# Shaping a minibinder against an RCK N-terminal domain-containing protein

The target is an RCK N-terminal domain-containing protein from Flavobacterium urocaniciphilum.

Target sequence: MVAMFFYKMIFMRNVYVYDKKKYFYFFLRKRLINDFNLLRINESEMLNFKSTNNNDICIFVLNDVIDAIDFIKFNSLFKDRIIICTEKKYIHEEFNILLKNKSVDISKLKNGFVQDLLFKINKLITY

Starting minibinder, 64 residues: EFDRLMAQKQEMAKPYLVPKKEADAIEAAGGEQGPDYPRLKELDAELFEMDKAFIPVVKKVFAL

Predicted complex (target, then binder):
Amino acid sequence: MVAMFFYKMIFMRNVYVYDKKKYFYFFLRKRLINDFNLLRINESEMLNFKSTNNNDICIFVLNDVIDAIDFIKFNSLFKDRIIICTEKKYIHEEFNILLKNKSVDISKLKNGFVQDLLFKINKLITY
Amino acid sequence: EFDRLMAQKQEMAKPYLVPKKEADAIEAAGGEQGPDYPRLKELDAELFEMDKAFIPVVKKVFAL
């Protein structure tokens, strides 16, 4: 157990999840615990959040179009290493074009979107 | 400018507050399986129109 904790700290990439409702963070944690070090950012933490690693990646859950204003801050902090996840197909369609394929439609909580999310996360990883 | 963006967000969010709160309550109380599903559909349509109206505004902000 202690060895697994050190392995996650040293070798696993940090993926921060901004999710106002938190259910998506817990969903991802159950499925990606062995792939990434998943860290949650809630709405109260957003104002004072600072990234501590230039290789950190953000998953931003966008519930309404207006949440995109908050996204601007996170995109700057993560230097474009950010992916939008949304349950609204019309938001996904607009932002996937706007952000050059960095949006995932999660309206169907099936393993298919998890594969798409992993593909897009891996495209952001630099070696 | 981040302060200006946050002030702009607060003004844009005002028409969302009441319909969003009601929709969230219906979702928590059973959502599509409850007797309030027709009302939820109405609220979702209202929220969709607000999102549609704000997409051009948000896109201009992203272009900066």
């Amino acid at each position: 157990m202690v060895a697994m904790f050190f392995y996650k700290m040293i070798f696993m990439r940090n993926v921060y999840v901004y999710d106002k409702k938190k259910y998506f963070y817990f969903f991802l944690r159950k499925r990606l615990i062995n792939d990434f070090n998943l860290l949650r950012i809630n709405e109260s933490e957003m104002l004072n959040f600072k990234s501590t690693n230039n290789n950190d990646i953000c998953i931003f859950v966008l519930n309404d179009v207006i949440d995109a204003i908050d996204f601007i801050k996170f995109n700057s902090l993560f230097k474009d290493r950010i992916i939008i996840c949304t349950e609204k197909k019309y938001i996904h369609e607009e932002f996937n074009i706007l952000l050059k394929n960095k949006s995932v439609d999660i309206s169907k909580l099936k393993n298919g979107f998890v594969q798409d999310l992993l593909f897009k996360i891996n495209k952001l990883i630099t070696y | 400018e981040f302060d200006r963006l946050m002030a702009q967000k607060q003004e844009m969010a005002k028409p969302y507050l009441v319909p969003k709160k009601e929709a969230d309550a219906i979702e928590a109380a059973g959502g599509e399986q409850g007797p309030d599903y027709p009302r939820l559909k109405e609220l979702d349509a209202e929220l969709f129109e607000m999102d549609k109206a704000f997409i051009p505004v948000v896109k201009k902000v992203f272009a900066l």

The site spans two helical stretches of the target. One presents V65, I66, A68, I69, F71 and I72, and the other Y90, I91, F95, L98 and L99. Charged target residues, including D64, D70, K88 and E94, border this largely nonpolar surface, which the binder meets with two helices of its own.

All structures and effects on binding described here are computational judgments, not measurements. Each trial edits the template, meaning the best design so far, and is compared with it.

## 1. M6Y and D51T

Binder M6, in the first helix, only grazes target D70. Binder D51, in the second, lies against target D64, V65 and Y90, forms a salt bridge with K88, and hydrogen-bonds to Y90 and the backbone of V65. With M6Y and D51T in place, predicted affinity for the target worsens.

The variant cannot be placed on the target with confidence. Threonine lacks the charge to pair with target K88, which is a plausible cause, although the two edits cannot be separated.

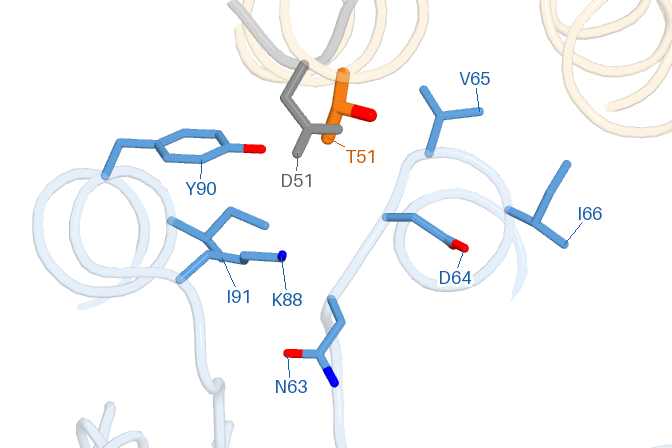
D51T near target D64, V65, K88 and Y90, with the old side chain in gray, the new one in orange and target residues in blue. Each close-up shows one of several predicted models, with close polar atoms joined by dashes; the text goes by what most predictions agree on, which may be fewer bonds.

## 2. K59N

Binder K59, in the second helix, makes a salt bridge with target E94. There is reason to expect that K59N makes binding weaker.

No reliable bound arrangement emerges. Asparagine is shorter than lysine and uncharged, so the likely cost is the loss of a positive group that reaches the target's glutamate.

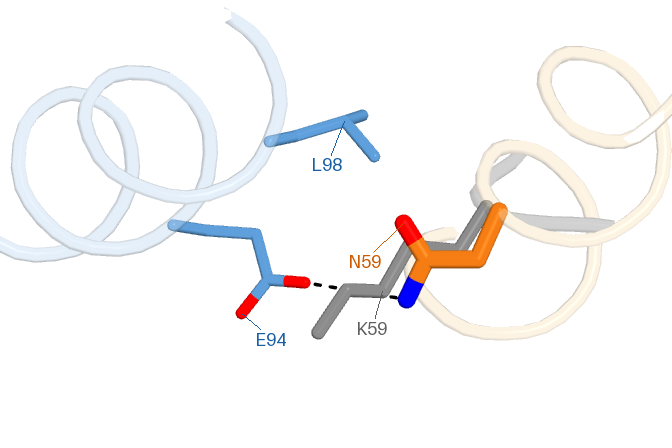
K59N with target E94 and L98.

## 3. F54W

Binder F54, also in the second helix, just brushes target V65. Following F54W, predicted affinity stays about level with that of the template.

The tryptophan rests against target I66. Its larger ring finds a nonpolar partner, but that contact apparently adds little, and the edit is not kept.

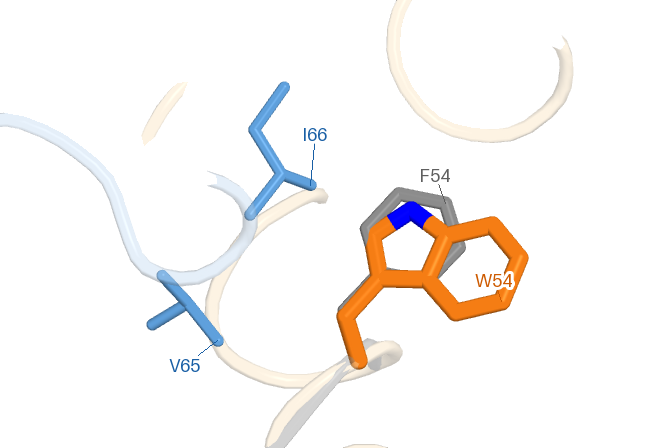
F54W with target V65 and I66.

## 4. D51E

This edit adds one methylene to binder D51, the partner of target K88, Y90 and the V65 backbone. Bearing D51E, the binder is predicted to bind the target less strongly.

The new contacts are uncertain. Since the charge is conserved, the result suggests that placement of the carboxylate matters. Hydrogen bonds demand particular distances and angles, which a longer, more flexible side chain may fail to meet.

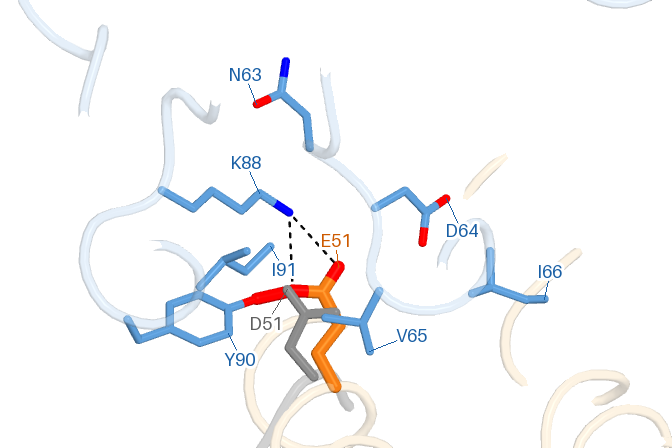
D51E among target D64, V65, K88 and Y90.

## 5. D51F

An aromatic ring now replaces the carboxylate through which binder D51 makes its salt bridge and hydrogen bonds. One would expect the D51F variant to bind far more weakly than the template.

It has no dependable modelled position. Phenylalanine can reproduce none of those polar interactions and may crowd their partners. Although the wider site is hydrophobic, this corner appears to call for a small polar group.

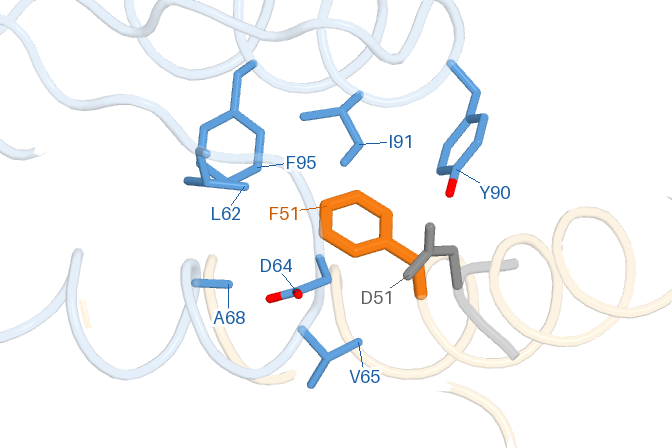
D51F with target D64, V65, Y90, I91 and F95.

## 6. Y16F and F54H

Binder Y16, in the first helix, lies against target D64 and I66, while F54 has only a glancing contact with target V65. With Y16F and F54H together, computed binding is essentially unaffected.

F16 keeps no steady hold on the target, whereas H54 meets target V65 and I66. Elsewhere, binder K9 gains a salt bridge to target D67, and binder D24 loses one to target K21. Gains and losses may cancel, and neither edit is retained.

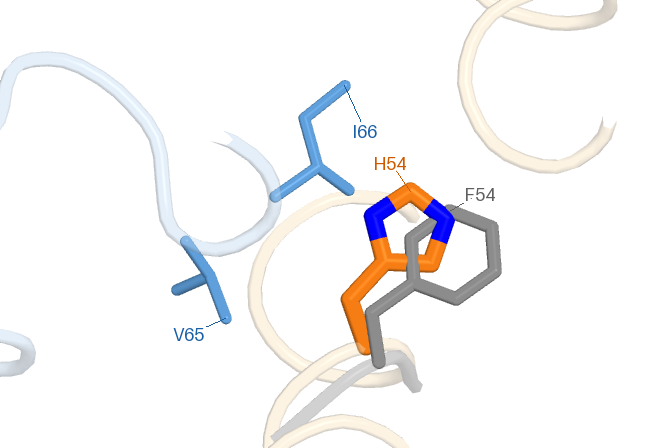
F54H beside target V65 and I66.

## 7. D51E and F62I

Binder D51 holds its polar links to target V65, K88 and Y90. Binder F62, near the end of the second helix, nestles among target A68, F71, I72, F95, L98 and L99. With D51E and F62I, predicted affinity worsens sharply.

The complex is too uncertain for its contacts to be read. D51E alone does less harm in trial 4, so F62I probably adds to the damage, perhaps because a short, branched side chain cannot cover the patch as a ring does.

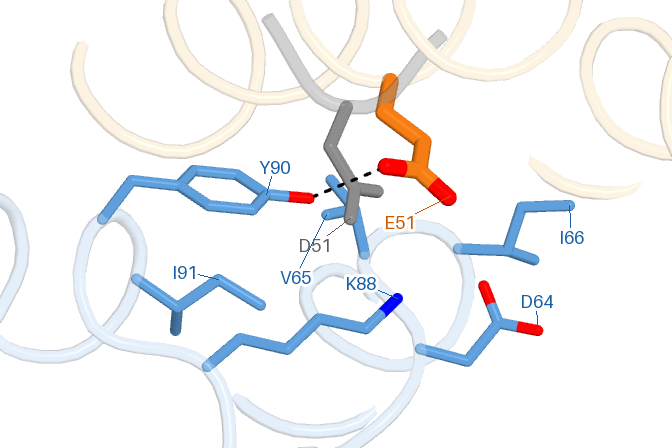
D51E near target D64, V65, K88 and Y90.

## 8. F54L

An aliphatic side chain replaces the ring of binder F54, which skims target V65. There is reason to expect that F54L makes binding neither appreciably stronger nor weaker.

Leucine contacts target V65 and I66, and binder M6 reaches target I69, while the bridge from binder D24 to target K21 disappears. An aromatic ring seems dispensable here in this template, which stays as it is.

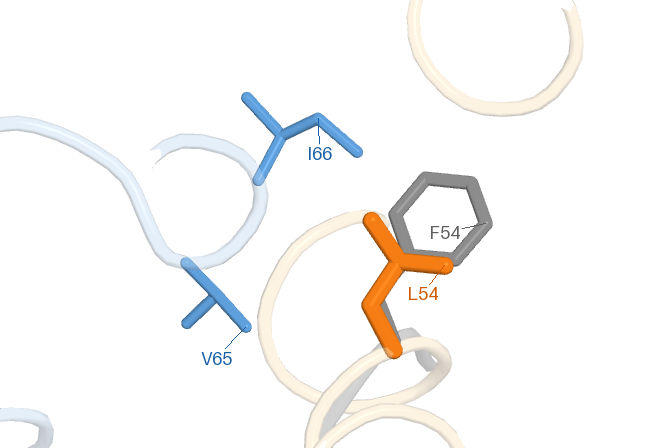
F54L with target V65 and I66.

## 9. K9E

Binder K9, in the first helix, lies along target I66, I69 and D70 and forms a salt bridge with D70. It also sits near the like charge of target K20. Following K9E, predicted affinity decreases relative to the template.

No trustworthy placement is found. Reversing the charge could ease repulsion from target K20, but it would put a carboxylate near target D67 and D70, which is probably the greater penalty.

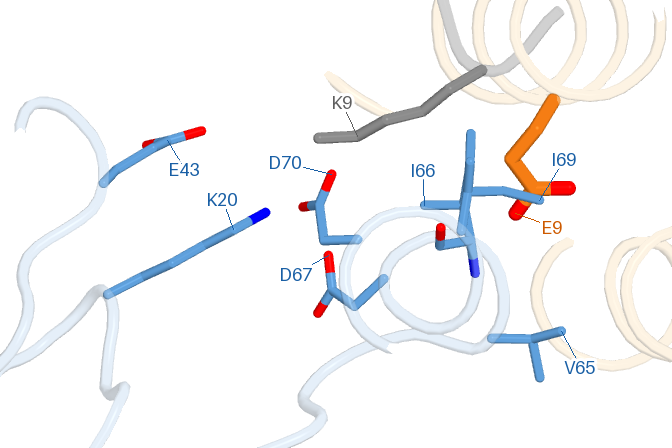
K9E, with the variant laid onto the earlier design's pose, near target K20, I66, D67, I69 and D70.

## 10. M12L and F54L

Binder M12, in the first helix, rests on target I66, and F54 lightly touches target V65. Bearing M12L and F54L, the binder is expected to bind with roughly unchanged strength.

L12 only skims target I66 and I69, while L54 again meets V65 and I66. As F54L is neutral alone, the methionine's closer contact seems to contribute little. The starting design remains the template.

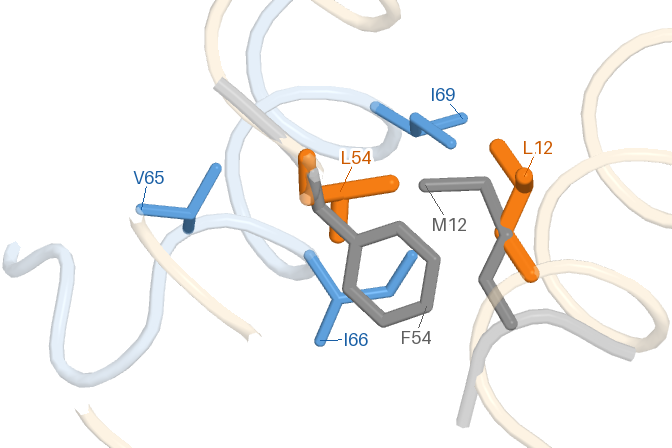
M12L and F54L with target V65, I66 and I69.

## 11. P19V

Binder P19 lies in the first helix and has no lasting contact with the target. One would expect the P19V variant to bind more tightly than the template.

Valine makes no steady contact either, but the interface shifts. Binder M6 gains target I69, binder A13 gains target I66, and binder Y16 hydrogen-bonds to target D64, while binder F2 leaves target K73. Proline cannot donate a backbone hydrogen bond, so replacing it may let the helix settle more favorably. P19V is carried forward.

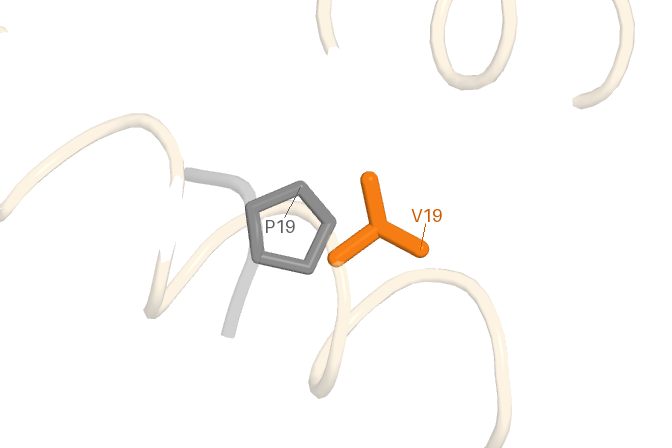
P19V, with no target residue close enough to be drawn.

## 12. F54W

In the new template, binder F54 sits against target V65 and I66. When F54W is made in this setting, predicted binding suffers.

Tryptophan touches the same residues. Binder V61 loses target I69, and binder K9 gains a salt bridge to target D70. These contacts do not clearly explain the decline, but the contrast with trial 3 shows that an edit's effect can depend on the surrounding sequence.

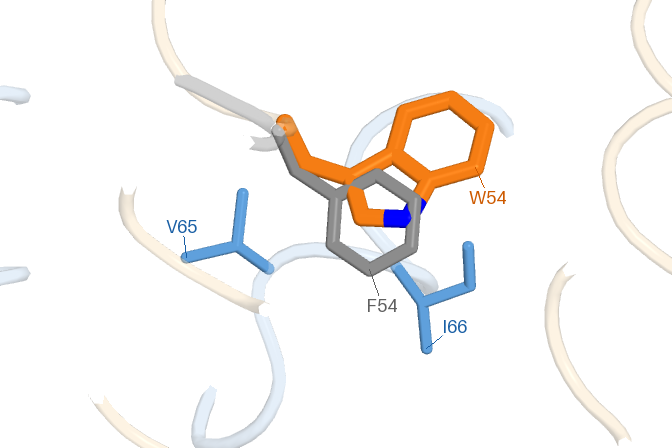
F54W beside target V65 and I66.

## 13. K20D and F54A

Binder K20, in the first helix, forms a salt bridge with target D64, and binder F54 covers target V65 and I66. With K20D and F54A, modelled affinity worsens.

D20 now faces target D64 with a like charge, and binder Y16 loses its hydrogen bond to that residue. A54 keeps target V65 but not I66. Repulsion, reduced nonpolar contact or both could be responsible.

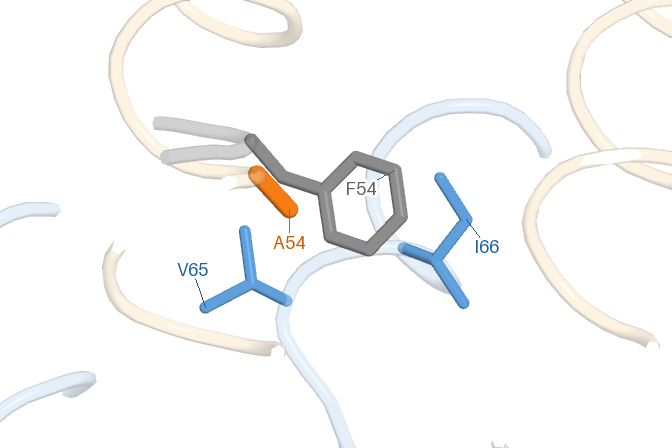
F54A with target V65 and I66.

## 14. V58L and F62H

Binder V58 touches target A68 and F95. One helical turn along, F62 touches target F71, I72, L98 and L99. There is reason to expect that V58L with F62H makes binding much weaker.

The bound geometry is unresolved. Histidine brings polar nitrogens to a hydrophobic patch, and leucine may be too bulky for the valine's place, but neither edit is tested alone.

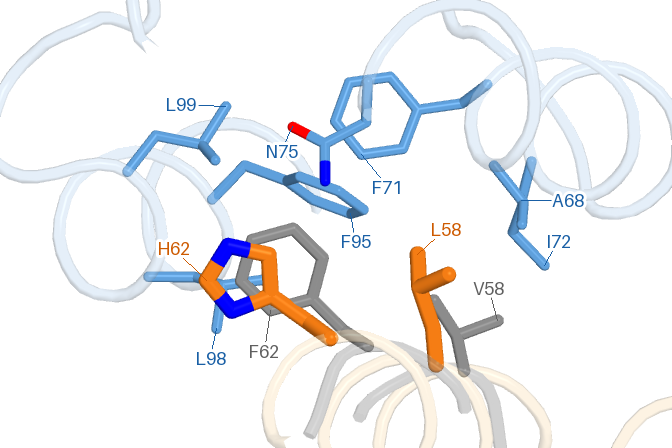
V58L and F62H among target A68, F71, I72, F95, L98 and L99.

## 15. A13E and F54L

Binder A13, in the first helix, touches target I66, and binder F54 touches both V65 and I66 of the target. Following A13E and F54L, predicted affinity increases over that of the template.

Both new side chains keep the same partners. Binder K20 now lies against target D64, while binder L17 loses target I66, so the contacts offer no clear explanation. F54L is neutral in trial 8, but that template differs, and the gain cannot be assigned to A13E alone. Both edits join P19V in the template.

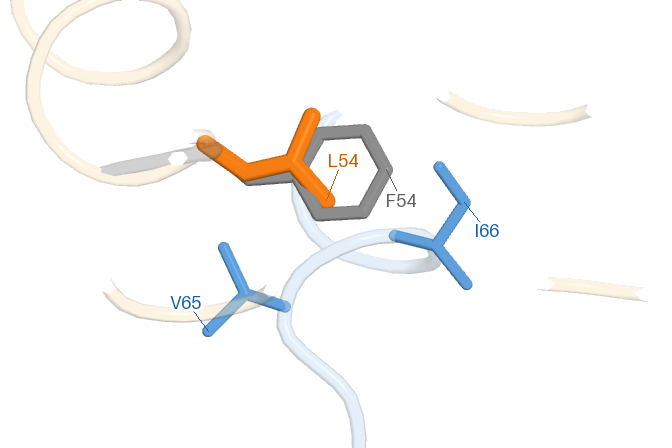
F54L beside target V65 and I66.

## 16. E13K and F62L

Binder E13 rests on target I66, and binder F62 spans target F71, I72, L98 and L99. Bearing E13K and F62L, the binder is predicted to bind far less strongly.

K13 still touches target I66, while L62 keeps target F71, I72 and L98 but loses L99. Incomplete filling of this patch would fit the other replacements of F62. The charge reversal at binder position 13 may also contribute.

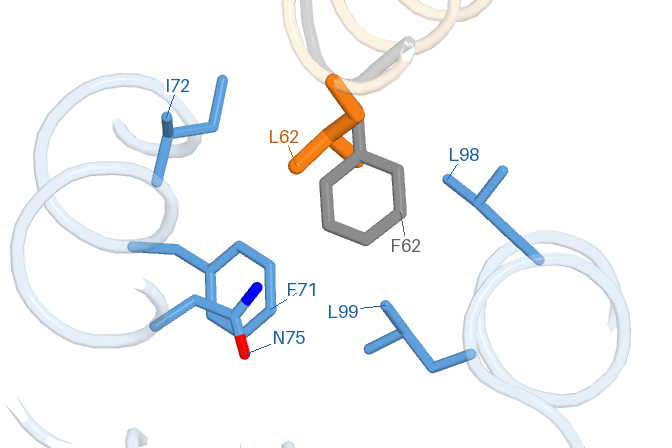
F62L with target F71, I72, L98 and L99.

## 17. M6F and F48G

Binder M6 contacts target I69, and binder F48, in the second helix, leans on target Y90. One would expect the variant with M6F and F48G to bind more weakly than the template.

F6 retains target I69, but G48 hardly reaches Y90. Glycine removes an aromatic contact and tends to destabilize helices, making it the likelier cause, though an effect of M6F is not excluded.

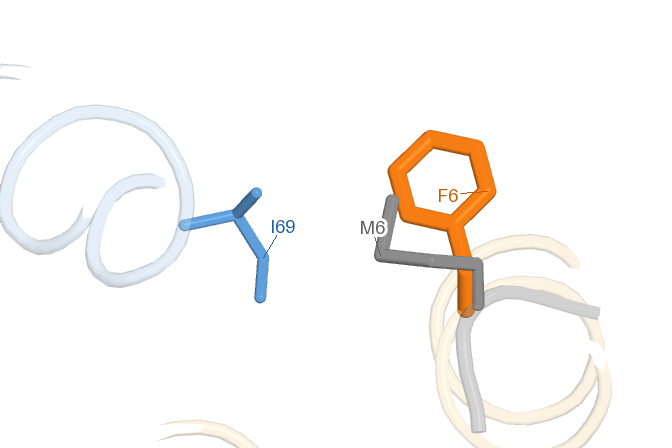
M6F with target I69.

## 18. K9L and L54W

Binder K9 lies along target I66 and I69, and binder L54 against target V65 and I66. With K9L and L54W together, predicted binding improves.

L9 contacts target I69. W54 leaves target I66 and now meets D64, V65, A68, I91 and F95, reaching both helical stretches of the site. Binder F2 and M6 gain target I72, while the hydrogen bonds from binder Y16 to target D64 and from binder D51 to the target V65 backbone are lost.

Burial of the broad indole ring plausibly outweighs those losses. Tryptophan does not reach this spot in trials 3 and 12, so its fit may depend on K9L or on the other changes accumulated by now. Both edits are carried forward.

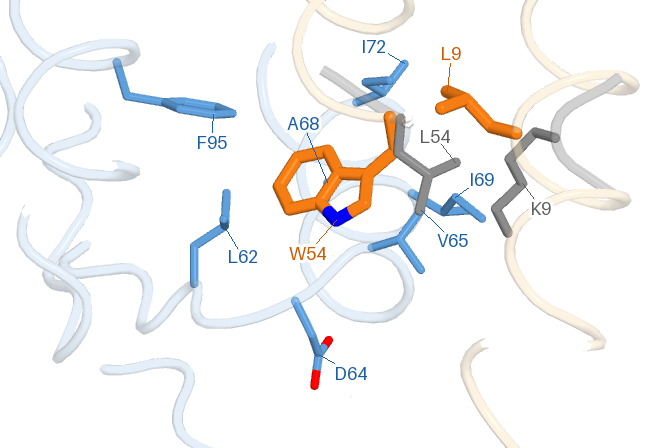
K9L and L54W with target D64, V65, A68, I69, I72 and F95.

## 19. K59R

Binder K59 lies against target E94 and L98 and forms a salt bridge with E94. With K59R, predicted affinity is roughly maintained.

Arginine preserves the salt bridge without the lysine's packing. Taken with K59N, this suggests that a long, positive side chain matters more than its exact shape. The template keeps lysine.

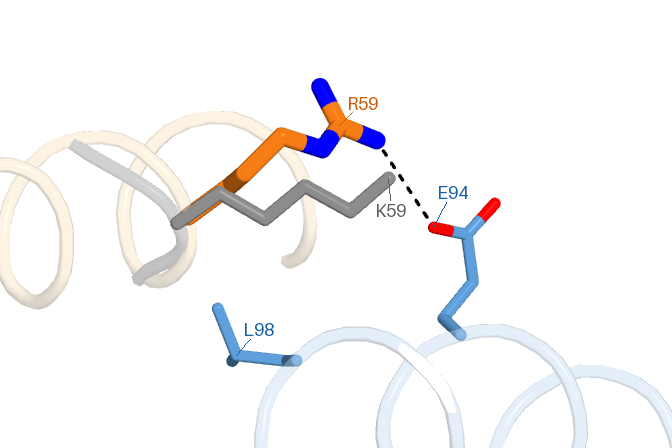
K59R with target E94 and L98.

## The resulting design

The best design comes from trial 18 and is predicted to bind far better than the starting minibinder. It differs from the start by K9L, A13E, P19V and F54W, and its interface is modelled with confidence.

Final sequence: EFDRLMAQLQEMEKPYLVVKKEADAIEAAGGEQGPDYPRLKELDAELFEMDKAWIPVVKKVFAL

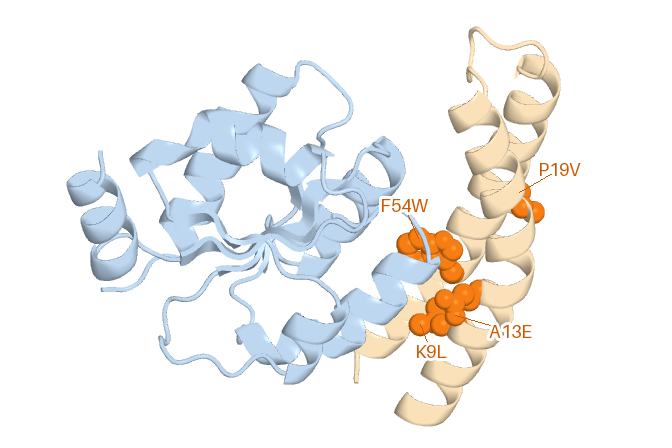
The whole final complex, with the target in pale blue, the binder in pale orange and side chains that differ from the start as orange spheres.

## What this target wants from a binder

The predictions favor a hydrophobic face on the binder's second helix. W54 reaches target V65, A68, I91 and F95, V58 meets target I72 and F95, F62 covers target F71, L98 and L99, and F48 rests on target Y90. Every variant lacking F62 fares much worse, though each carries another edit too. Position 54 accepts several side chains, and tryptophan accompanies a gain only where it reaches both target helices.

Around that face, they favor matched charges: aspartate at binder position 51 for target K88 and Y90, lysine or arginine at 59 for target E94, and probably lysine at 20 for target D64. In the first helix, they prefer valine to proline at 19, even without a steady target contact. Leucine at 9 and glutamate at 13 belong to favored pairs of edits, with their separate contributions unknown.

The predictions argue against lengthening or neutralizing binder D51, placing an acid at 9, or removing the charge at 59. On the less direct evidence of paired edits, they also discourage an acid at 20, a smaller or more polar residue at 62, and very small residues at 48 or 54.